# A minibinder interface with a Frisingicoccus nucleotidyltransferase family protein

The target was a nucleotidyltransferase family protein from Frisingicoccus sp.

Target sequence: MMNIGIILLAAGEGKRFGGNKLTALLKGKPMYLWTLEKLEGLETAIPPVVVTGVPEIISAAEDRGMIAVWNREPELGISHSIRLGICRVGQLCPEIEGILFMVCDQPWLKKRTLIRMLSEFTGGILAVRNGKNTGNPVIFSHIYMEELSRLTGDTGGRRVLSRHMEDVRFLEVDDSRELQDIDTWEQLKMSERQEEN

Starting binder: SERERRRRKARKHHRNLAQYLDELLERYESGHRTPKQLLRRLKGLRRIIRKYMRKHPDLADIFEPLLERVERLIEEIKEIIRRSQ

Folding the sequences together gives this model.
């Protein structure tokens, strides 16, 4: 098994929810916690790195033995969170071979999918797909870390992935809900009703 | 030589881990981290150091002082937690 680290990008501004999206309750549990709990017990090179500007998420990560990185400048966009995470991983594990990037707005992603990705990664770029739909998480080989660190603004890892399609493999997941993201209050309400059915 | 290159990289890694430890302690001393939170981070750092030393026994001597410092800090923080209960 390769030396793979995890960076959870949890610095979302949350303006669409009239507050912080990640702390909004989904079925009685903060949205971020659905994702954070799935990182517990994974076989990784170092504890998961959680990049956030939200004090509640910092505390929750540290209480679980994870490595919190405080993003004091969330207005600089997701590219800044990526850079902060890569810097901390490099500080703690110079022999890192790959980094799995996650976001918190896919609460239905399964832990077994993470385990499959960690075990199936052999280099290059490994992403998830359901049919024609693609999304997070994505594992990038360490050779892409400098390019990822040079992103600016709200540009994320998809830009690097699109530039290197010849190096991309897809892990197919059967359940399309794993790739479902929640960006608005209406999507949050619909997800709660679907879970009841 | 290859041995000299490996030891130079290990010394840089040791400095990076020592800097991380200093950051953990600074946030604790400034009140931004509880004793229990610091303890968890120290145990995590200890595991990282031990794993590296087991994987690279010929480089372990470089990390022994840092491991000893971390282990001492763990025991000190455990006592602080015990006394606050």
């Amino acid at each position: 098994m390769m030396n793979i680290g995890i960076i959870l990008l949890a610095a979302g501004e949350g303006k669409r929810f009239g507050g912080n999206k990640l702390t909004a309750l989904l079925k009685g549990k903060p949205m971020y916690l659905w994702t954070l709990e799935k990182l517990e017990g994974l076989e990784t090179a170092i504890p998961p790195v959680v990049v956030t500007g939200v004090p509640e998420i910092i505390s929750a990560a540290e209480d679980r033995g994870m490595i919190a990185v405080w993003n004091r400048e969330p207005e600089l966009g997701i590219s800044h969170s990526i850079r902060l995470g890569i810097c901390r991983v490099g500080q703690l594990c110079p022999e890192i071979e790959g980094i799995l990037f996650m976001v918190c707005d896919q609460p239905w992603l399964k832990k077994r999918t993470l385990i499959r990705m960690l075990s199936e990664f052999t280099g290059g770029i490994l992403a998830v797909r359901n049919g024609k739909n693609t999304g997070n998480p994505v594992i990038f080989s360490h050779i892409y870390m400098e390019e990822l660190s040079r992103l600016t603004g709200d540009t994320g890892g998809r830009r690097v992935l699109s530039r290197h399609m010849e190096d991309v493999r897809f892990l197919e997941v059967d359940d399309s809900r794993e790739l479902q993201d929640i960006d608005t209050w209406e999507q949050l309400k619909m997800s709660e009703r679907q879970e009841e059915n | 030589s290859e041995r000299e290159r490996r030891r130079r990289k290990a010394r840089k890694h040791h400095r990076n881990l020592a800097q991380y430890l200093d950051e953990l302690l600074e946030r604790y001393e400034s009140g931004h981290r509880t004793p229990k939170q610091l303890l968890r981070r120290l145990k995590g750092l200890r595991r990282i150091i031990r794993k590296y030393m087991r994987k690279h026994p010929d480089l372990a001597d470089i990390f022994e002082p840092l491991l000893e410092r971390v282990e001492r800090l763990i025991e000190e923080i455990k006592e602080i937690i015990r006394r606050s209960q």

All structures and binding outcomes here were predicted by computer, and none came from an experiment.

## Helix 1 and the loop contacts

Carrying L17Y+R33K, the binder formed a predicted interaction far weaker than that of the template (the best design so far, here the starting binder). In binder helix 1, L17 had rested against target L92, while loop residue R33 had made a salt bridge with target E62. The mutant could not be placed reliably on the target. Tyrosine may have been too bulky at position 17, but neither replacement was tried alone.

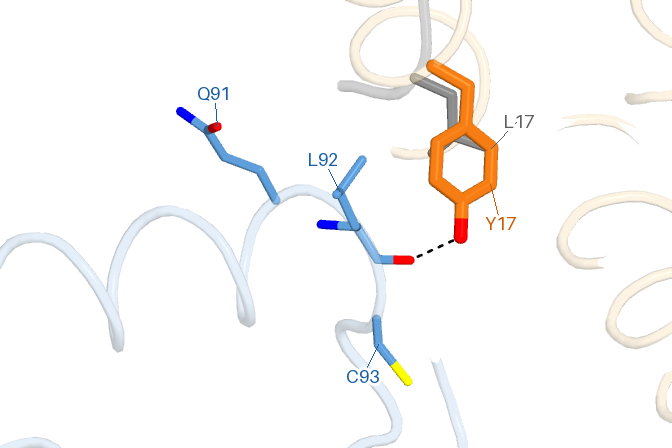
L17Y near target Q91, L92 and C93, with the old side chain gray, the new one orange and target residues blue. Throughout, dashed lines are the polar contacts of just the one model drawn; the discussion ignores those that don't recur across predictions.

With R33Q+H56F, the binder was expected to bind about as tightly, and the template stayed unchanged. Binder Q33 only grazed target E62, and F56 gave up the loop histidine's hydrogen bond to target E95. Binder N16 gained a backbone hydrogen bond to target Q91. Either the loop contacts mattered little, or the new bond offset their loss.

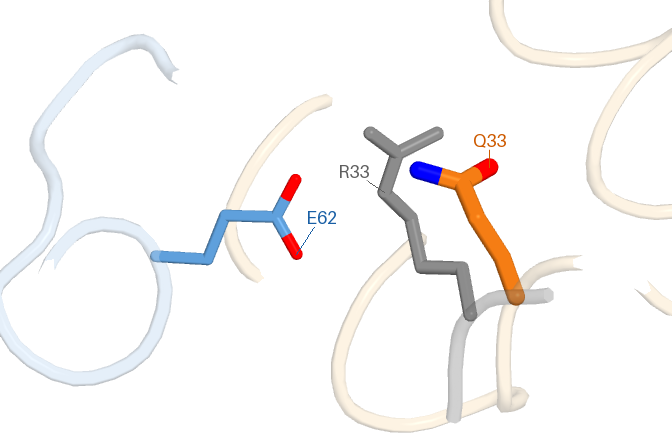
R33Q beside target E62.

For the H13Y+R47N mutant, predicted binding grew much stronger, making it the new template. In helix 1, H13 had lain against target P94. The larger tyrosine kept that contact, also packed against target L92 and hydrogen-bonded to its backbone. In helix 2, R47 had only brushed target P47, and N47 found no lasting partner. Elsewhere, binder N16 gained a backbone hydrogen bond to target Q91, and binder R41 traded its salt bridge with target E62 for a bond to the backbone of target G65. The tyrosine's reach offered a plausible explanation, though the replacements came together.

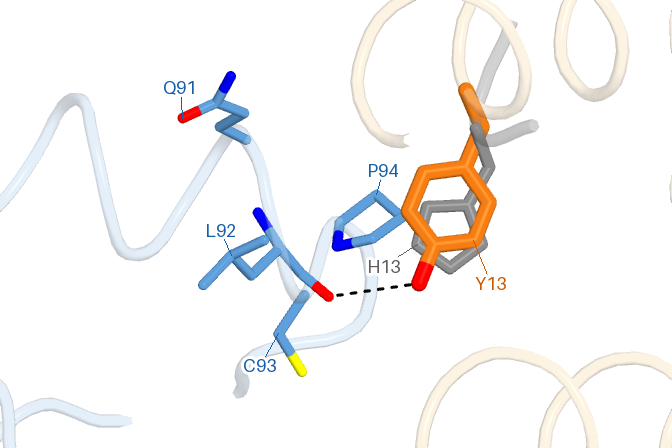
H13Y beside target Q91, L92, C93 and P94.

Carrying Y13M+K55H, the binder had a far weaker modelled interaction than the template. Methionine lacked the ring and hydroxyl that tyrosine had presented to target L92 and P94. In helix 2, a shorter, mostly neutral histidine replaced the lysine that had paired with target E95. Either loss could have mattered, and no dependable bound structure emerged to distinguish them.

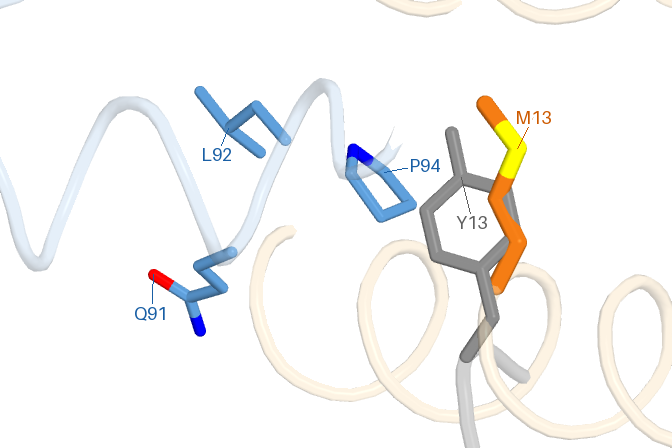
Y13M near target Q91, L92 and P94.

With Y13H+R15E, the binder was expected to bind less tightly. The restored histidine still touched target P94 but lost both the packing and the hydrogen bond at target L92. Binder position 15 had no stable contact before or after. This pointed toward position 13, although the charge reversal at 15 or a new approach between positively charged binder R27 and target R72 could have contributed.

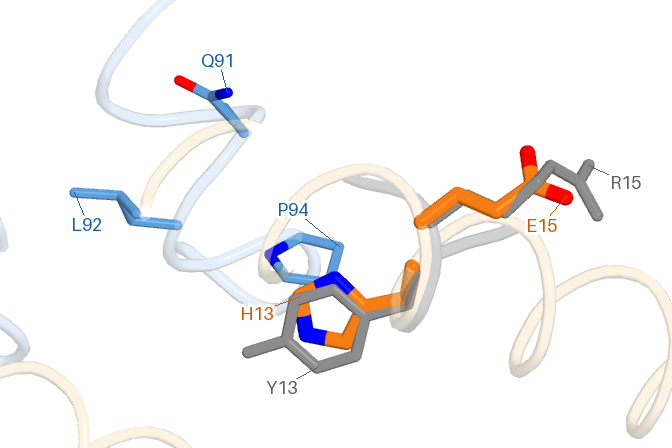
Y13H+R15E with target Q91, L92 and P94.

## The binding faces of helices 1 and 2

For the L17F+E23I mutant, computed binding strength shrank sharply. Both sites lay in helix 1, where L17 had contacted target L92 and E23 had formed a salt bridge with target R88. Isoleucine could not supply that charge, and phenylalanine may have crowded the leucine contact. The mutant's position on the target was too uncertain to check this.

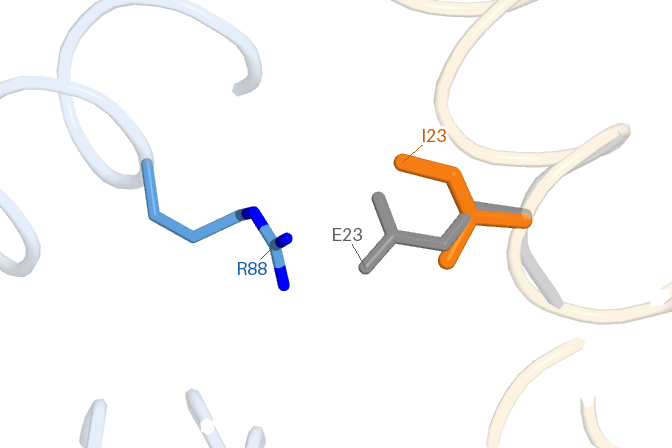
E23I near target R88, with the mutant overlaid on the earlier design's pose.

Carrying R41Y+H56T, the binder formed a weaker predicted interaction than the template. In helix 2, R41 had hydrogen-bonded to the backbone of target G65. Tyrosine instead lay against target E62 and bonded to it and to the backbone of target A68. Binder T56 lost the bond to target E95, and binder R27 again neared target R72. Tyrosine's new contacts apparently did not make up for the other changes.

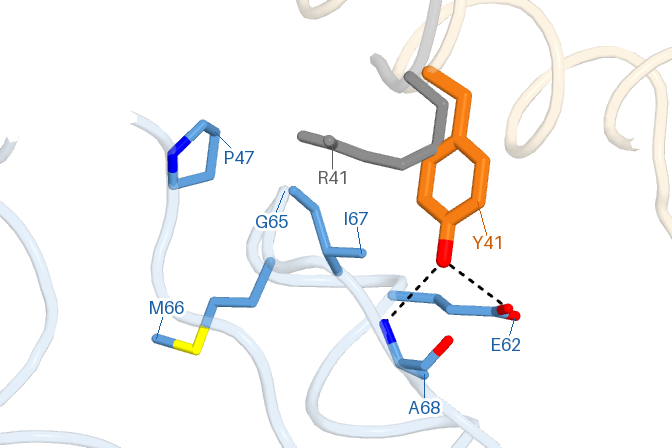
R41Y among target P47, E62, G65, M66, I67 and A68.

With Y13V+N16G, the binder was expected to bind far less tightly, and no convincing complex was found. Valine was probably too short to span target L92 and P94 as tyrosine had, while glycine removed the side chain that had rested on target Q91. Both residues, especially glycine, also tend to destabilize helices, so helix 1 itself may have suffered.

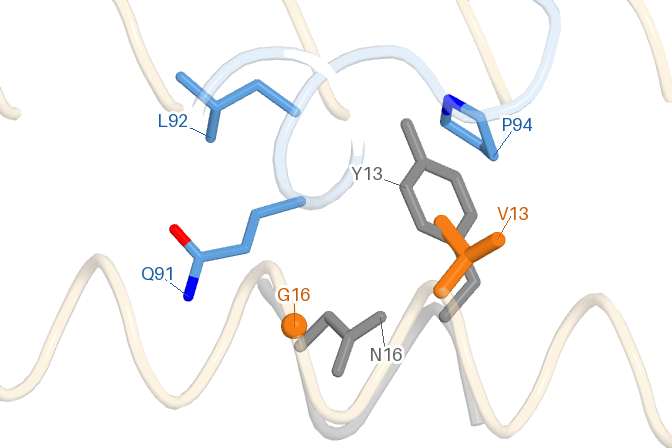
Y13V+N16G near target Q91, L92 and P94.

For the Y20F mutant, predicted binding strength fell. This helix 1 ring still packed against target R88 and L92, and now touched target I67 too, so the contacts did not explain the decline. Because only the hydroxyl was removed, that group seemed useful even without an identified hydrogen bond.

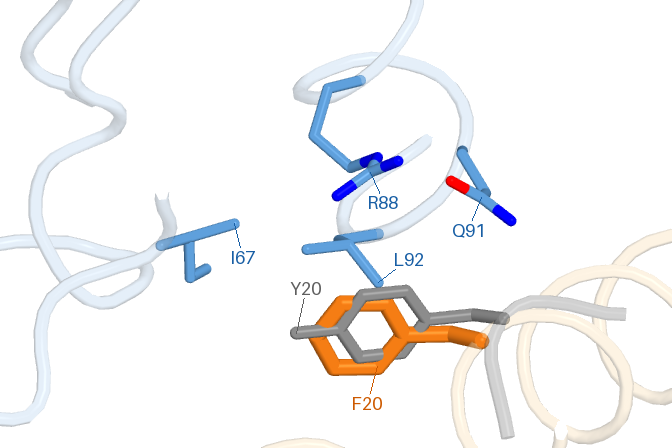
Y20F among target I67, R88, Q91 and L92.

## Around target D63 and Q91

Carrying R33M+R40K, the binder formed a stronger predicted interaction and became the template. Methionine gave up the loop's salt bridge and only skimmed target E62. In helix 2, lysine preserved arginine's hydrogen bond to the backbone of target D63 and its packing against target D63 and G65. Binder R41 gained contact with target I67. A better seating of helix 2 was one possible explanation, but neither replacement could be credited separately.

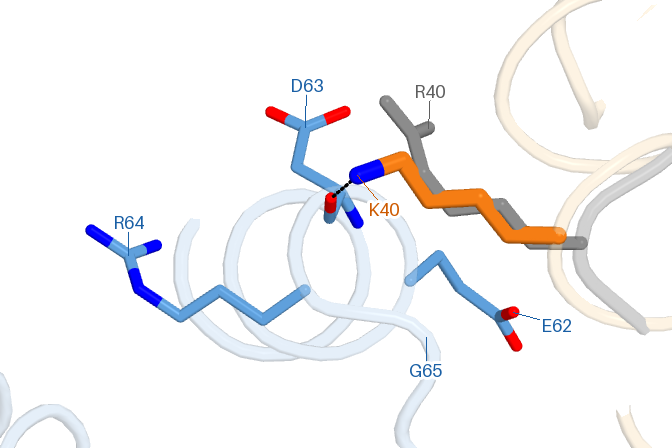
R40K beside target E62, D63, R64 and G65.

With Y13H+K36R, the binder was expected to bind less tightly. Histidine again kept target P94 and lost target L92. Position 36 in helix 2 made no persistent contact as either residue, though neighboring Q37 lost a hydrogen bond to target S59. A second decline with Y13H, alongside a different replacement, strengthened the inference that tyrosine's hold on L92 mattered.

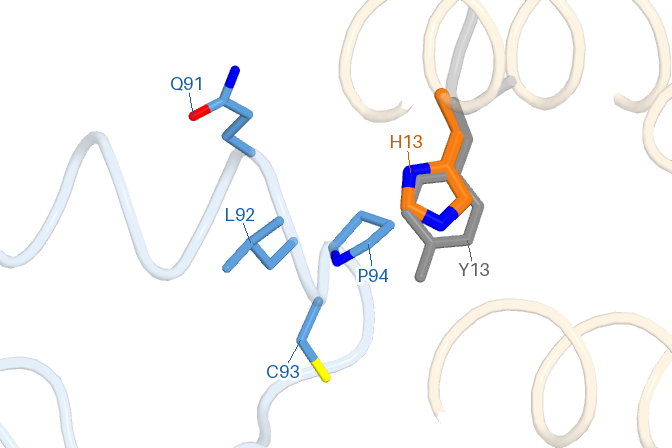
Y13H beside target Q91, L92, C93 and P94.

For the N16E+Y20H mutant, modelled binding strength dropped steeply, leaving no trustworthy bound arrangement. Binder N16 had engaged target Q91, and binder Y20 had covered target R88 and L92. A new negative charge and a smaller, more polar ring may each have suited this partly nonpolar surface poorly.

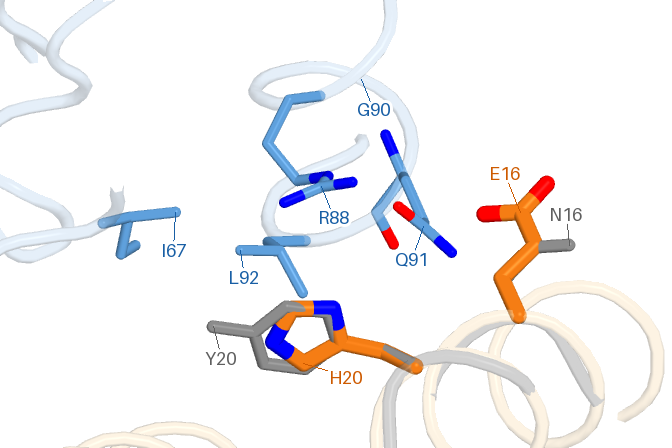
N16E+Y20H near target I67, R88, Q91 and L92, with the mutant overlaid on the earlier design's pose.

Carrying N16S+Q37N, the binder had a far weaker computed interaction than the template. Binder S16 kept the contacts with target Q91. In helix 2, Q37 had hydrogen-bonded to target S59, including its backbone, and to target D63, while packing against E62 and D63. Asparagine, one carbon shorter, retained only the E62 packing and the D63 bond. Binder R41 also shifted its packing from target I67 to G65. Lost reach at position 37 was a likely factor, though a cost from serine could not be excluded.

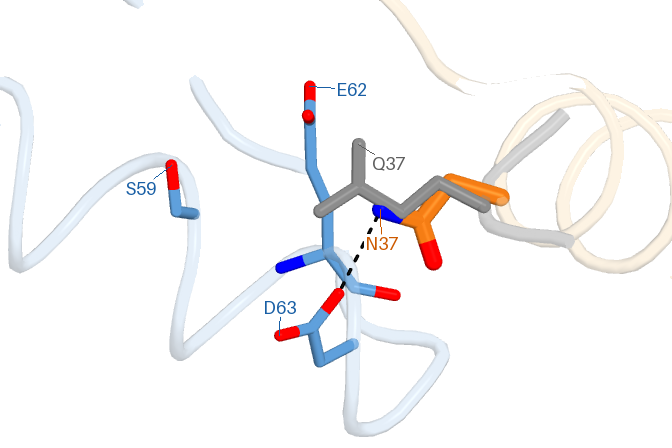
Q37N beside target S59, E62 and D63.

## The target stretch from E62 to A68

With R27K, the binder was expected to bind less tightly. In this template, R27 of helix 1 formed a salt bridge with target E62, whereas lysine made only glancing contact with target E62 and A68. Since the charge was unchanged, arginine's longer reach and broader head group probably made the difference.

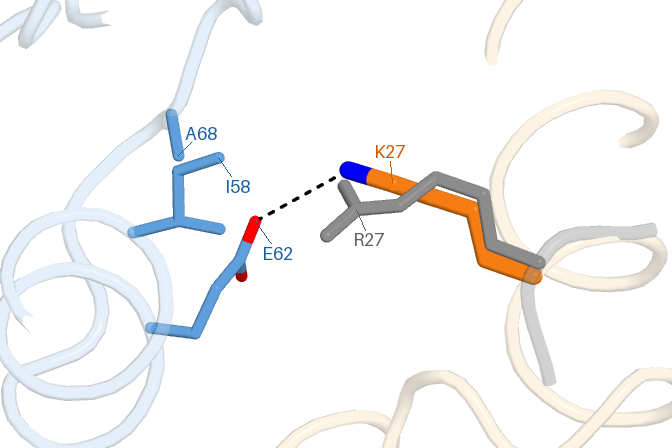
R27K near target I58, E62 and A68.

For the R41Q mutant, predicted binding strength grew greatly, and the replacement was kept. In helix 2, arginine had bonded to the backbone of target G65 and M66 and leaned on target I67. Glutamine kept only the M66 bond, so the contacts alone did not explain the gain. A compact, neutral amide may have met the backbone without the cost of burying arginine's charge or accommodating a ring like the tyrosine tried earlier.

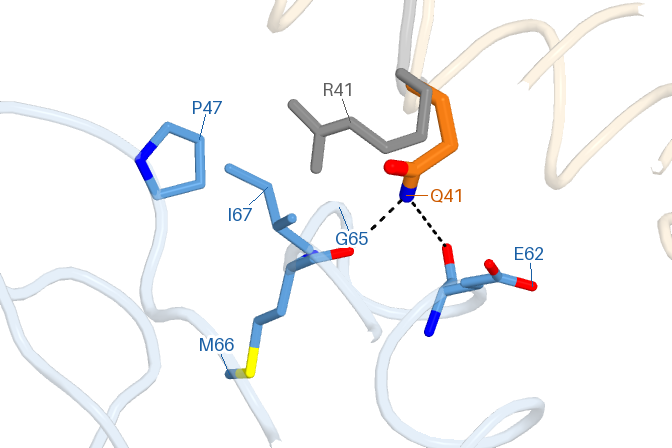
R41Q among target P47, E62, G65, M66 and I67.

## The whole interface

The best design carried H13Y+R33M+R40K+R41Q+R47N and was predicted to bind far more strongly than the starting binder, with a confidently modelled interface.

Final binder: SERERRRRKARKYHRNLAQYLDELLERYESGHMTPKQLLKQLKGLRNIIRKYMRKHPDLADIFEPLLERVERLIEEIKEIIRRSQ

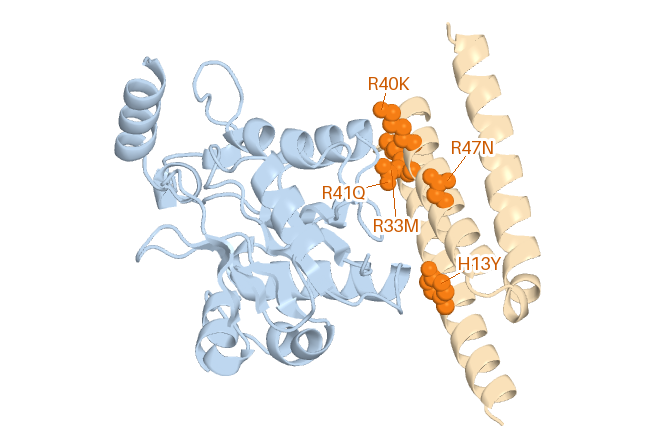
The final complex, with the target pale blue, the binder pale orange and side chains that differ from the start as orange spheres.

On binder helix 1, the predictions favored close packing around target L92. This meant tyrosine at 13 to span target L92 and P94 and bond to the backbone, leucine at 17, and tyrosine over phenylalanine at 20. Polar contacts flanked this patch: binder N16 met target Q91, binder E23 paired with target R88, and binder position 27 did better with arginine than lysine opposite target E62.

On helix 2, they favored polar side chains able to reach the target's backbone: glutamine at 37 for target S59, lysine at 40 for target D63 and, most clearly, glutamine at 41 for target M66. The best design also kept binder I48 against target I46 and binder K55 and H56 at target E95, though none was tested alone. The salt bridge from binder position 33 appeared dispensable.

The predictions argued against smaller residues at binder positions 13 and 37, aromatic rings at 17, and loss of the hydroxyl at 20. The cautions at 13, 17 and 37 rested on paired replacements, whereas Y20F and R27K each showed that a single conservative change could weaken predicted binding.